# A nanobody against a DUF1491 domain-containing protein

We start with a nanobody of 122 residues that sits with all three CDR loops against its target, a DUF1491 domain-containing protein from Hyphomicrobiales. Every structure and binding outcome here is computed rather than measured.

Target sequence: MRLKAGIWVSAYLRRCAVEGAYATLRRRGAEEAGAIFVVIDCLDGRQALFGPAPQSEISDDGIDRLWTRMHAEDWLDGLAVSTRLQREMAFDPDIWIVDVEDRAGRNFLDLAPGA

Starting nanobody: QVQLVESGGGSVQPGESLRLSCQASGRSISNFYMAWYRQAPGKQRELVARISPNGYAKYGDSAWGRFTISRDNTRNTVYLQMTSLNVEDTAVYYCNGAVPKSDDSPDLEEYWGRGTQVTVSS

Folding the sequences together gives this model.
């Protein structure tokens, strides 16, 4: 992981805005190495939680981070996502949390194979 | 009702490697947050490494770059691969597991192993 977490988050927020999705920073984590979690809210009761993929690979072409869906279900309700995030924050207080609102459920993330 | 049993400890010389294992029984660890802690005589217990149910790992300062935590949920086991060991790594190493108290609870219930001794001496 080469790009600082704070820089990645700032770029991600701008990427979402360019694509017409509303993204906000819910929680600031550790600037250099904090893990980043992304919540996708379809605005109809469906949400999805994405977190760091296990054994993420860094490529020379500038892709520093990969994500995986943190749950087996395609979608969760907001309570389930909130409960899982509370566990993740208890496990690692340095995490970042970004919320993305998009009715089509787009995530704008580089997903790990099999994610 | 969950038991964690560490193994793989022993005596080694500085610069050598050891692999610790933590075998869980009673429940699958697939939704557990797992960790290794250590405690040297007269010192407080400190985090060595931790790993989430999805495989996201974090390391304590003393372990970064030298130790690797991994999990094999099909064998219900967590590992700590230790390399470049030095005398300051001498300690009892404990496996820790934390599982949600219920599907609806953000709170975790912790389980501890009895520990395995690692001794690094020349």
């Amino acid at each position: 992981m080469r790009l600082k977490a704070g820089i990645w988050v700032s770029a991600y927020l701008r990427r979402c805005a360019v694509e017409g999705a509303y993204a906000t920073l819910r929680r600031r984590g550790a600037e250099e190495a904090g893990a980043i979690f992304v919540v996708i809210d379809c605005l109809d009761g469906r949400q999805a939680l994405f977190g760091p993929a296990p054994q993420s690979e860094i490529s020379d072409d500038g892709i520093d981070r990969l994500w995986t869906r943190m749950h087996a279900e395609d979608w969760l309700d907001g309570l389930a996502v909130s409960t899982r995030l509370q566990r993740e924050m208890a496990f690692d207080p340095d995490i970042w949390i970004v919320d993305v609102e998009d009715r089509a459920g787009r995530n704008f993330l580089d997903l790990a194979p099999g994610a | 009702q969950v038991q964690l049993v560490e193994s793989g400890g022993g005596s080694v010389q500085p610069g050598e490697s050891l692999r610790l294992s933590c075998q869980a029984s009673g429940r699958s660890i697939s939704n557990f947050y797992m960790a290794w802690y250590r405690q040297a005589p007269g010192k407080q217990r400190e985090l060595v490494a931790r790993i989430s149910p999805n495989g996201y790992a974090k390391y304590g300062d003393s372990a970064w770059g030298r130790f690797t935590i991994s999990r094999d949920n099909t064998r219900n086991t967590v590992y700590l691969q230790m390399t470049s060991l030095n005398v300051e790594d001498t300690a009892v190493y404990y496996c820790n597991g934390a599982v949600p108290k219920s599907d609806d609870s953000p709170d975790l219930e912790e389980y501890w192993g009895r520990g395995t001794q690692v001794t690094v001496s020349s």

Numbering runs sequentially along each chain, with no antibody scheme. The binder's Tyr33, Arg50, Ser52 and Tyr56 gather around target Phe91, at the end of a helix. Nearby, the target's acidic Glu88, Asp92 and Asp94 take hydrogen bonds and salt bridges from CDR1 and CDR2, while CDR3 lies along target Gln86 and Arg87. Each variant is made from the best design so far, which we'll call the template.

1. We begin with N54Y and Y56F in CDR2. Binder Asn54 touches target Met70 and hydrogen-bonds to Arg84, while binder Tyr56 rests against target Ala35, Pro52, Phe91 and Asp92, hydrogen-bonding to the last. For this variant, we'd expect binding to be far weaker than the template's. The nanobody can't be placed reliably, so we have no new contacts to read. Extra bulk at 54 or the missing hydroxyl at 56 could be responsible.

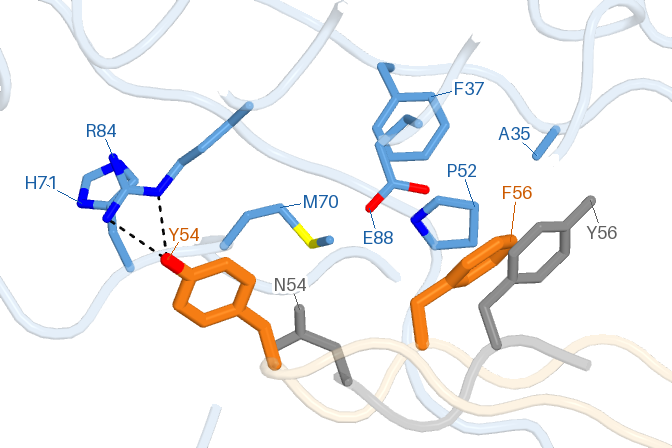
N54Y and Y56F, with old side chains in gray, new ones in orange, and target residues including Pro52, Met70 and Arg84 in blue. These views use one predicted model apiece and draw its polar contacts as dashes; the description keeps to bonds found in a majority of the models.

2. Take Y33S in CDR1 with S52G in CDR2. Both original residues touch target Phe91, and the tyrosine also lies against target Arg87 and Glu88, hydrogen-bonding to the glutamate. What happens to predicted binding is that it falls sharply. Ser33 still reaches target Phe91, but Gly52 has no lasting contact, and the binder shifts, losing hydrogen bonds from its Asn54 to target Arg84 and its Tyr56 to target Asp92. Shrinking both side chains probably leaves the helix poorly enclosed.

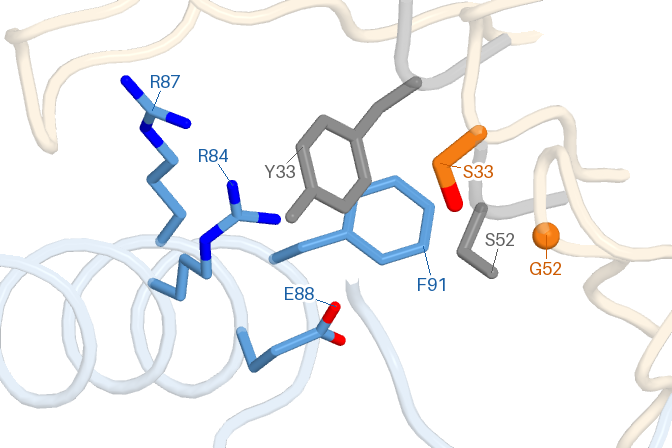
Y33S and S52G beside target Arg84, Arg87, Glu88 and Phe91.

3. Now we pair S52R with D107E. Binder Ser52 touches target Phe91, while Asp107 in CDR3 has no settled partner on the target. These edits are expected to raise affinity, and the variant becomes the template. Arg52 lies against target Phe91 and forms salt bridges to both Glu88 and Asp92. The binder shifts, its Asn54 leaving target Met70 and bonding to the backbone of target Pro52. Since binder Glu107 stays unengaged, a positive charge between two acids is the likelier explanation, though the edits aren't tested separately.

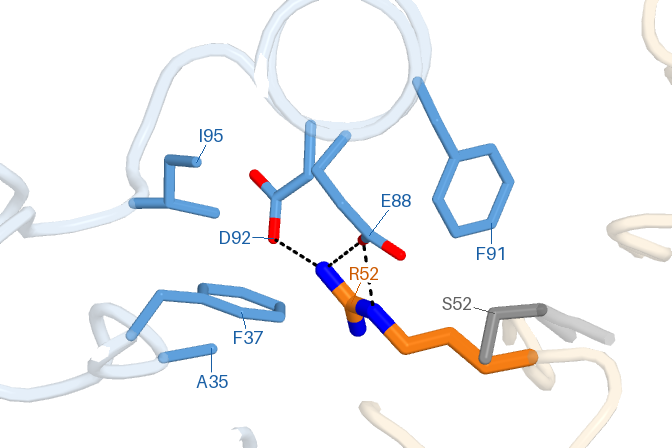
S52R with target Phe37, Glu88, Phe91 and Asp92.

4. Next come R52K and P106V, replacing that bridging arginine and a CDR3 proline that rests on target Gln86. The computed call: far worse. Val106 touches target Thr83 and Gln86, but Lys52 keeps only the salt bridge to target Glu88. Lysine's compact amine may be unable to span two acids as arginine's broad guanidinium does, although losing the proline could also loosen CDR3.

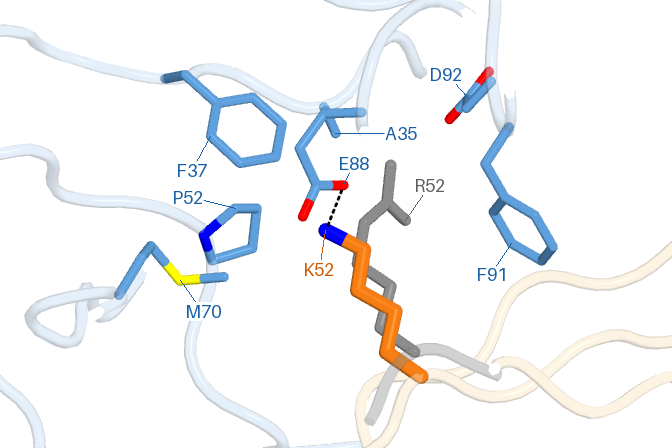
R52K among target Phe37, Glu88, Phe91 and Asp92.

5. S105Y changes a CDR3 serine whose backbone hydrogen-bonds to target Arg87. Here we'd expect weaker binding than the template's. Tyr105 keeps that bond, and binder Pro106 gains contact with target Thr83, but binder Leu108 loses target Ala90. The ring finds no partner of its own and may simply disturb how the loop lies.

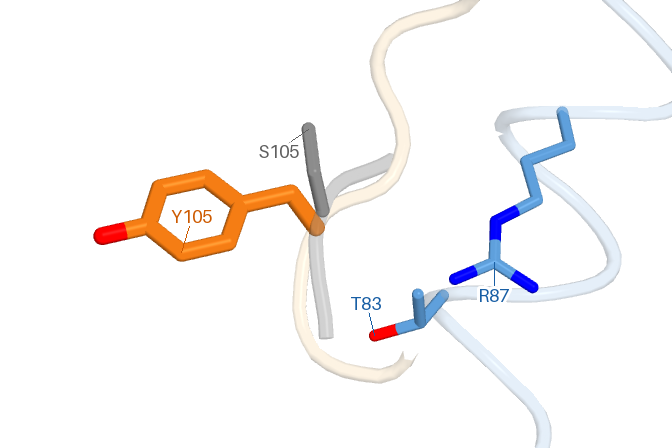
S105Y near target Thr83 and Arg87.

6. A57Y changes a CDR2 alanine whose backbone hydrogen-bonds to target Gln55. Predicted binding goes up, and we carry the edit into the template. Tyr57 keeps the bond and also lies against that glutamine, while binder Tyr56 picks up target Ala35 and binder Pro106 picks up target Thr83. The larger side chain plausibly covers surface that a methyl group can't reach.

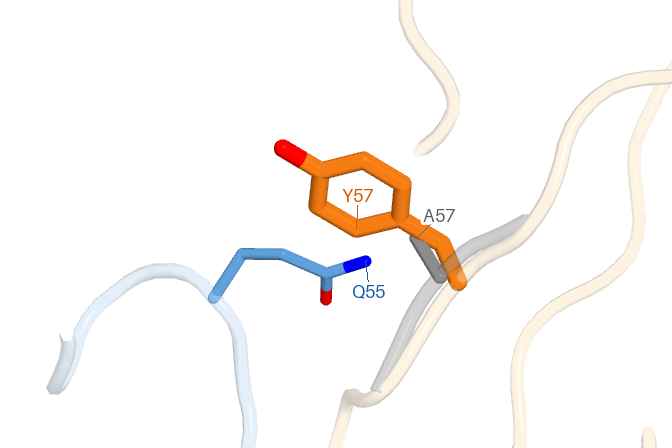
A57Y beside target Gln55.

7. Consider Y56R with D104S. Binder Tyr56 now nestles among target Ala35, Pro52, Ala53 and Gln55, while Asp104 in CDR3 only grazes target Thr83 and Arg87. The pair is expected to lower affinity greatly. No dependable bound arrangement emerges, so contacts can't tell us why. One reasonable guess is that this uncharged patch suits an aromatic ring better than a flexible, charged chain.

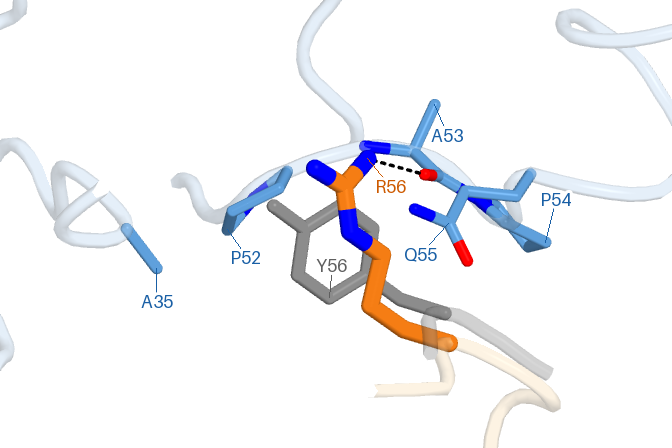
Y56R with target Ala35, Pro52, Ala53, Pro54 and Gln55.

8. L108I alters a CDR3 leucine lying across target Arg87, Ala90 and Phe91. The predicted call: worse. Ile108 holds on to Ala90 alone, and binder Tyr56 loses target Ala35. The two side chains are equal in size and similarly greasy, so shape is the likely issue: branching nearer the backbone seems to cover less of the helix.

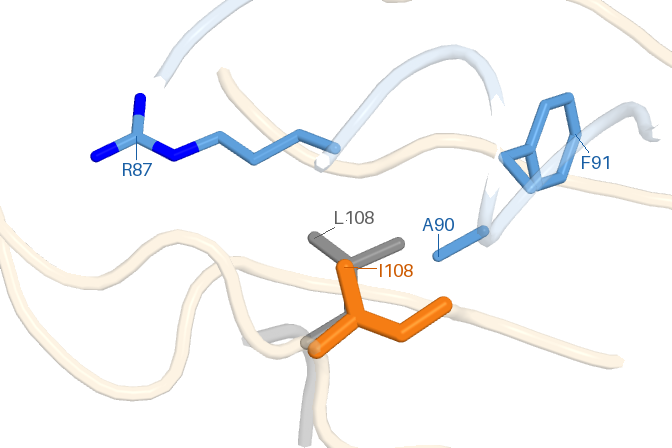
L108I against target Arg87, Ala90 and Phe91.

9. With Y33P we replace the CDR1 tyrosine that touches target Glu88 and Phe91 and hydrogen-bonds to the former. Modelled binding drops steeply. Pro33 retains only the Phe91 contact, and a new salt bridge from binder Lys58 to target Asp94 doesn't compensate. As with serine here, the hold on target Glu88 is gone, which suggests that the tyrosine's reach and hydroxyl matter. Proline may strain the backbone as well.

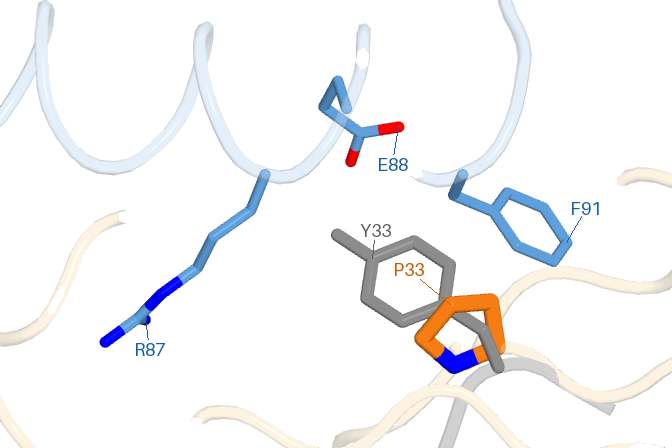
Y33P beside target Arg87, Glu88 and Phe91.

10. Now take M34V and K58S. Met34 in CDR1 just brushes target Phe91, and Lys58 in CDR2 forms a salt bridge with target Asp92. Together the edits are expected to raise affinity, and both enter the template. Val34 remains marginal, while Ser58 touches target Ala33 and hydrogen-bonds to its backbone. Binder Arg50 gains a salt bridge to target Asp94 and binder Ala35 meets target Phe91, though binder Ser102 loses its backbone bond to target Arg87. A small polar residue may let CDR2 settle closer, but we can't divide the credit between the edits.

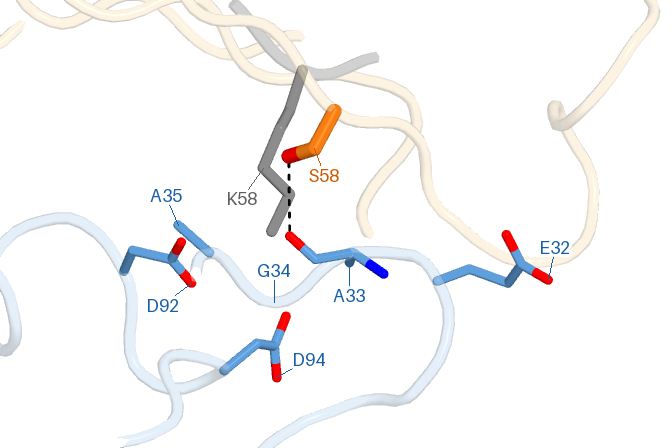
K58S with target Glu32, Ala33, Asp92 and Asp94.

11. P106N replaces the CDR3 proline, now resting on target Thr83 and Gln86. We'd expect binding on par with the template's, so the proline stays. Asn106 keeps the Thr83 contact and hydrogen-bonds to Gln86. Against these polar side chains, exchanging some packing for a hydrogen bond looks like an even trade.

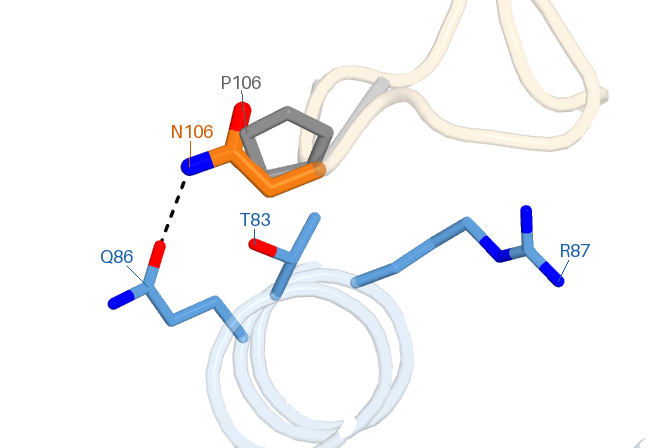
P106N near target Thr83, Gln86 and Arg87.

12. Y57M comes with D104N. Binder Tyr57 holds target Gln55 through packing and a backbone hydrogen bond, and binder Asp104 hardly reaches target Thr83. Predicted binding stays put, as does the template. Met57 keeps both interactions and Asn104 remains peripheral. Position 57 apparently needs enough side chain to cover the glutamine, without requiring a ring.

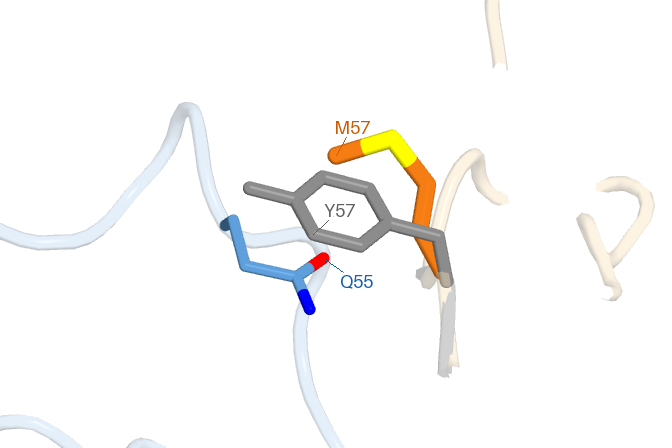
Y57M beside target Gln55.

13. V34Q and D104E change binder residues that skim target Phe91 and Thr83, respectively. The computed call: no real difference, and we keep the template. Both new side chains stay at the fringe. Elsewhere, binder Trp64 gains a hydrogen bond to target Glu32 while binder Ala35 loses target Phe91, small changes that may cancel.

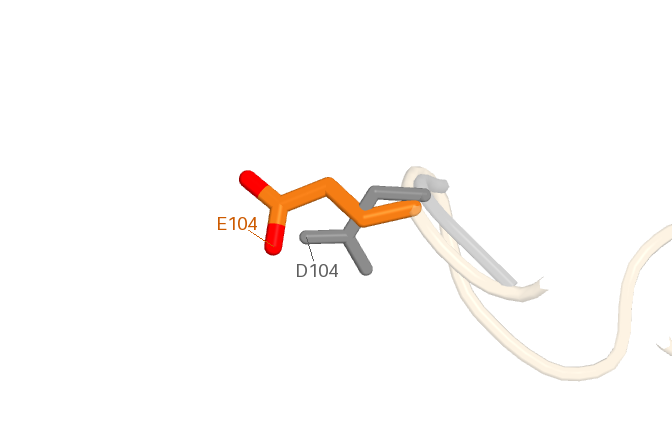
D104E, with no target residue close enough to be drawn.

14. Next we combine N54D and A98D. Binder Asn54 hydrogen-bonds to the backbone of target Pro52, and Ala98 in CDR3 lightly touches target Phe91. Computed binding goes down a long way. Asp54 loses the bond and rests on target Pro54, while Asp98 stays marginal. Binder Arg52 turns toward target Pro52 and Met70, giving up Glu88 and Phe91. Aspartate lacks asparagine's side-chain hydrogen-bond donor, and either new negative charge could upset the arginine beside this acidic surface.

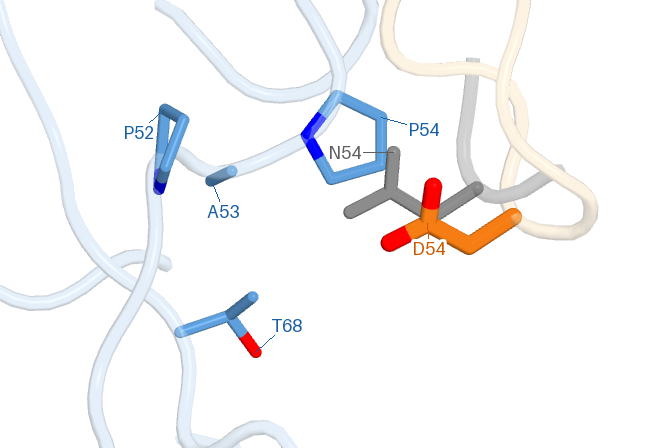
N54D with target Pro52, Ala53, Pro54 and Thr68.

15. Y33D and R52K change two binder residues that both engage target Glu88 and Phe91, with the arginine also reaching target Phe37 and Asp92. The edits are expected to lower affinity severely. Asp33 keeps only Phe91, Lys52 keeps only Glu88, and binder Ser58 comes away from target Ala33. The losses at 33 and 52 echo earlier variants, and repulsion between the new aspartate and target Glu88 may add to them.

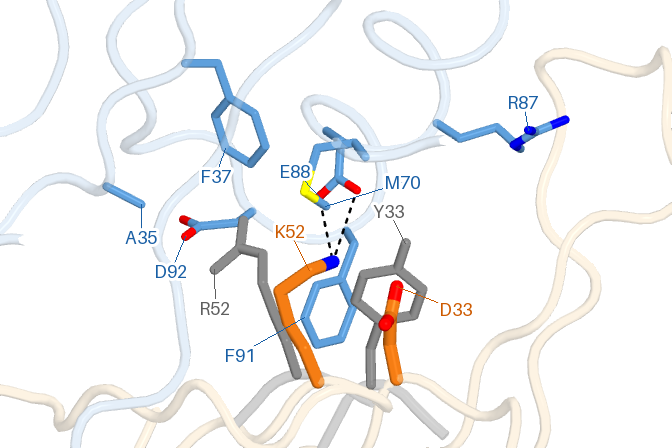
R52K and Y33D among target Phe37, Arg87, Glu88, Phe91 and Asp92.

16. V34I enlarges the CDR1 valine that sits at the edge of target Phe91. For this variant, we'd expect binding much like the template's, and the valine stays. Ile34 makes the same faint contact, which probably explains why valine, glutamine and isoleucine all fare similarly here.

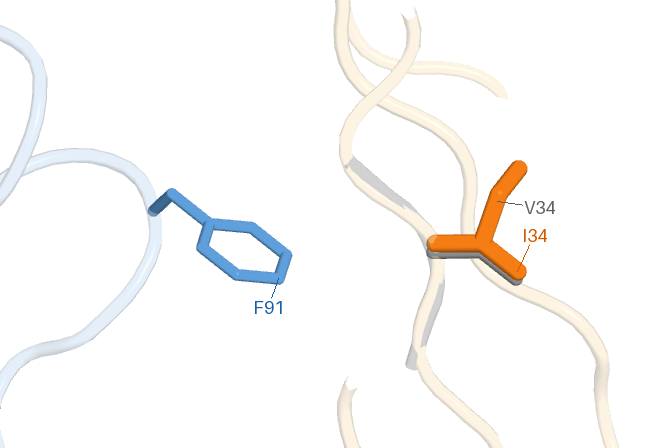
V34I near target Phe91.

The best design overall is therefore variant 10, carrying M34V, S52R, A57Y, K58S and D107E. It is predicted to bind far better than the starting nanobody, and its interface is modelled with confidence.

Final nanobody: QVQLVESGGGSVQPGESLRLSCQASGRSISNFYVAWYRQAPGKQRELVARIRPNGYYSYGDSAWGRFTISRDNTRNTVYLQMTSLNVEDTAVYYCNGAVPKSDDSPELEEYWGRGTQVTVSS

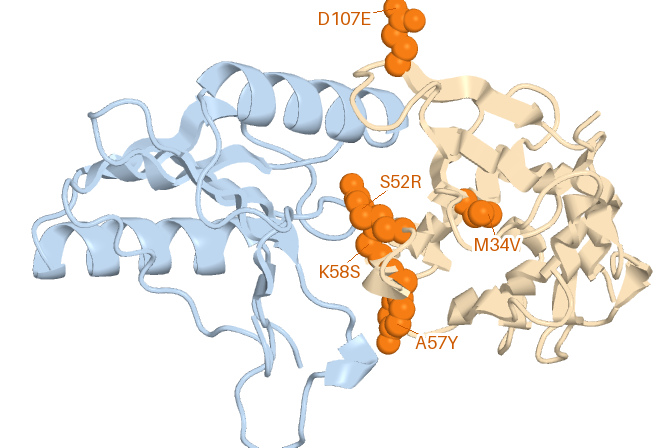
The whole final complex, with the target in pale blue, the binder in pale orange, and side chains that differ from the start as orange spheres.

So what does this target want? The predictions favor a binder that surrounds target Phe91 and pairs with the acids beside it. That means arginine at binder position 52, bridging target Glu88 and Asp92, alongside binder Arg50, which bridges Asp92 and Asp94 but is never edited. They also favor tyrosine at binder position 33 to hold target Glu88, and leucine at 108 to lie across the helix.

Along the rest of CDR2, they favor a sizeable side chain at 57, tyrosine or methionine, against target Gln55. On the less direct evidence of paired edits, they prefer asparagine at 54, tyrosine at 56 and a small polar serine at 58. Binder positions 34, 104 and 106 appear to tolerate some variety.

The predictions argue against shrinking binder Tyr33, putting a bulky ring at 105, and, less certainly, adding acids at 33, 54 or 98. Even conservative swaps deserve caution: isoleucine at 108 and lysine at 52 preserve the general chemistry, yet each loses modelled contacts that seem to depend on side-chain shape.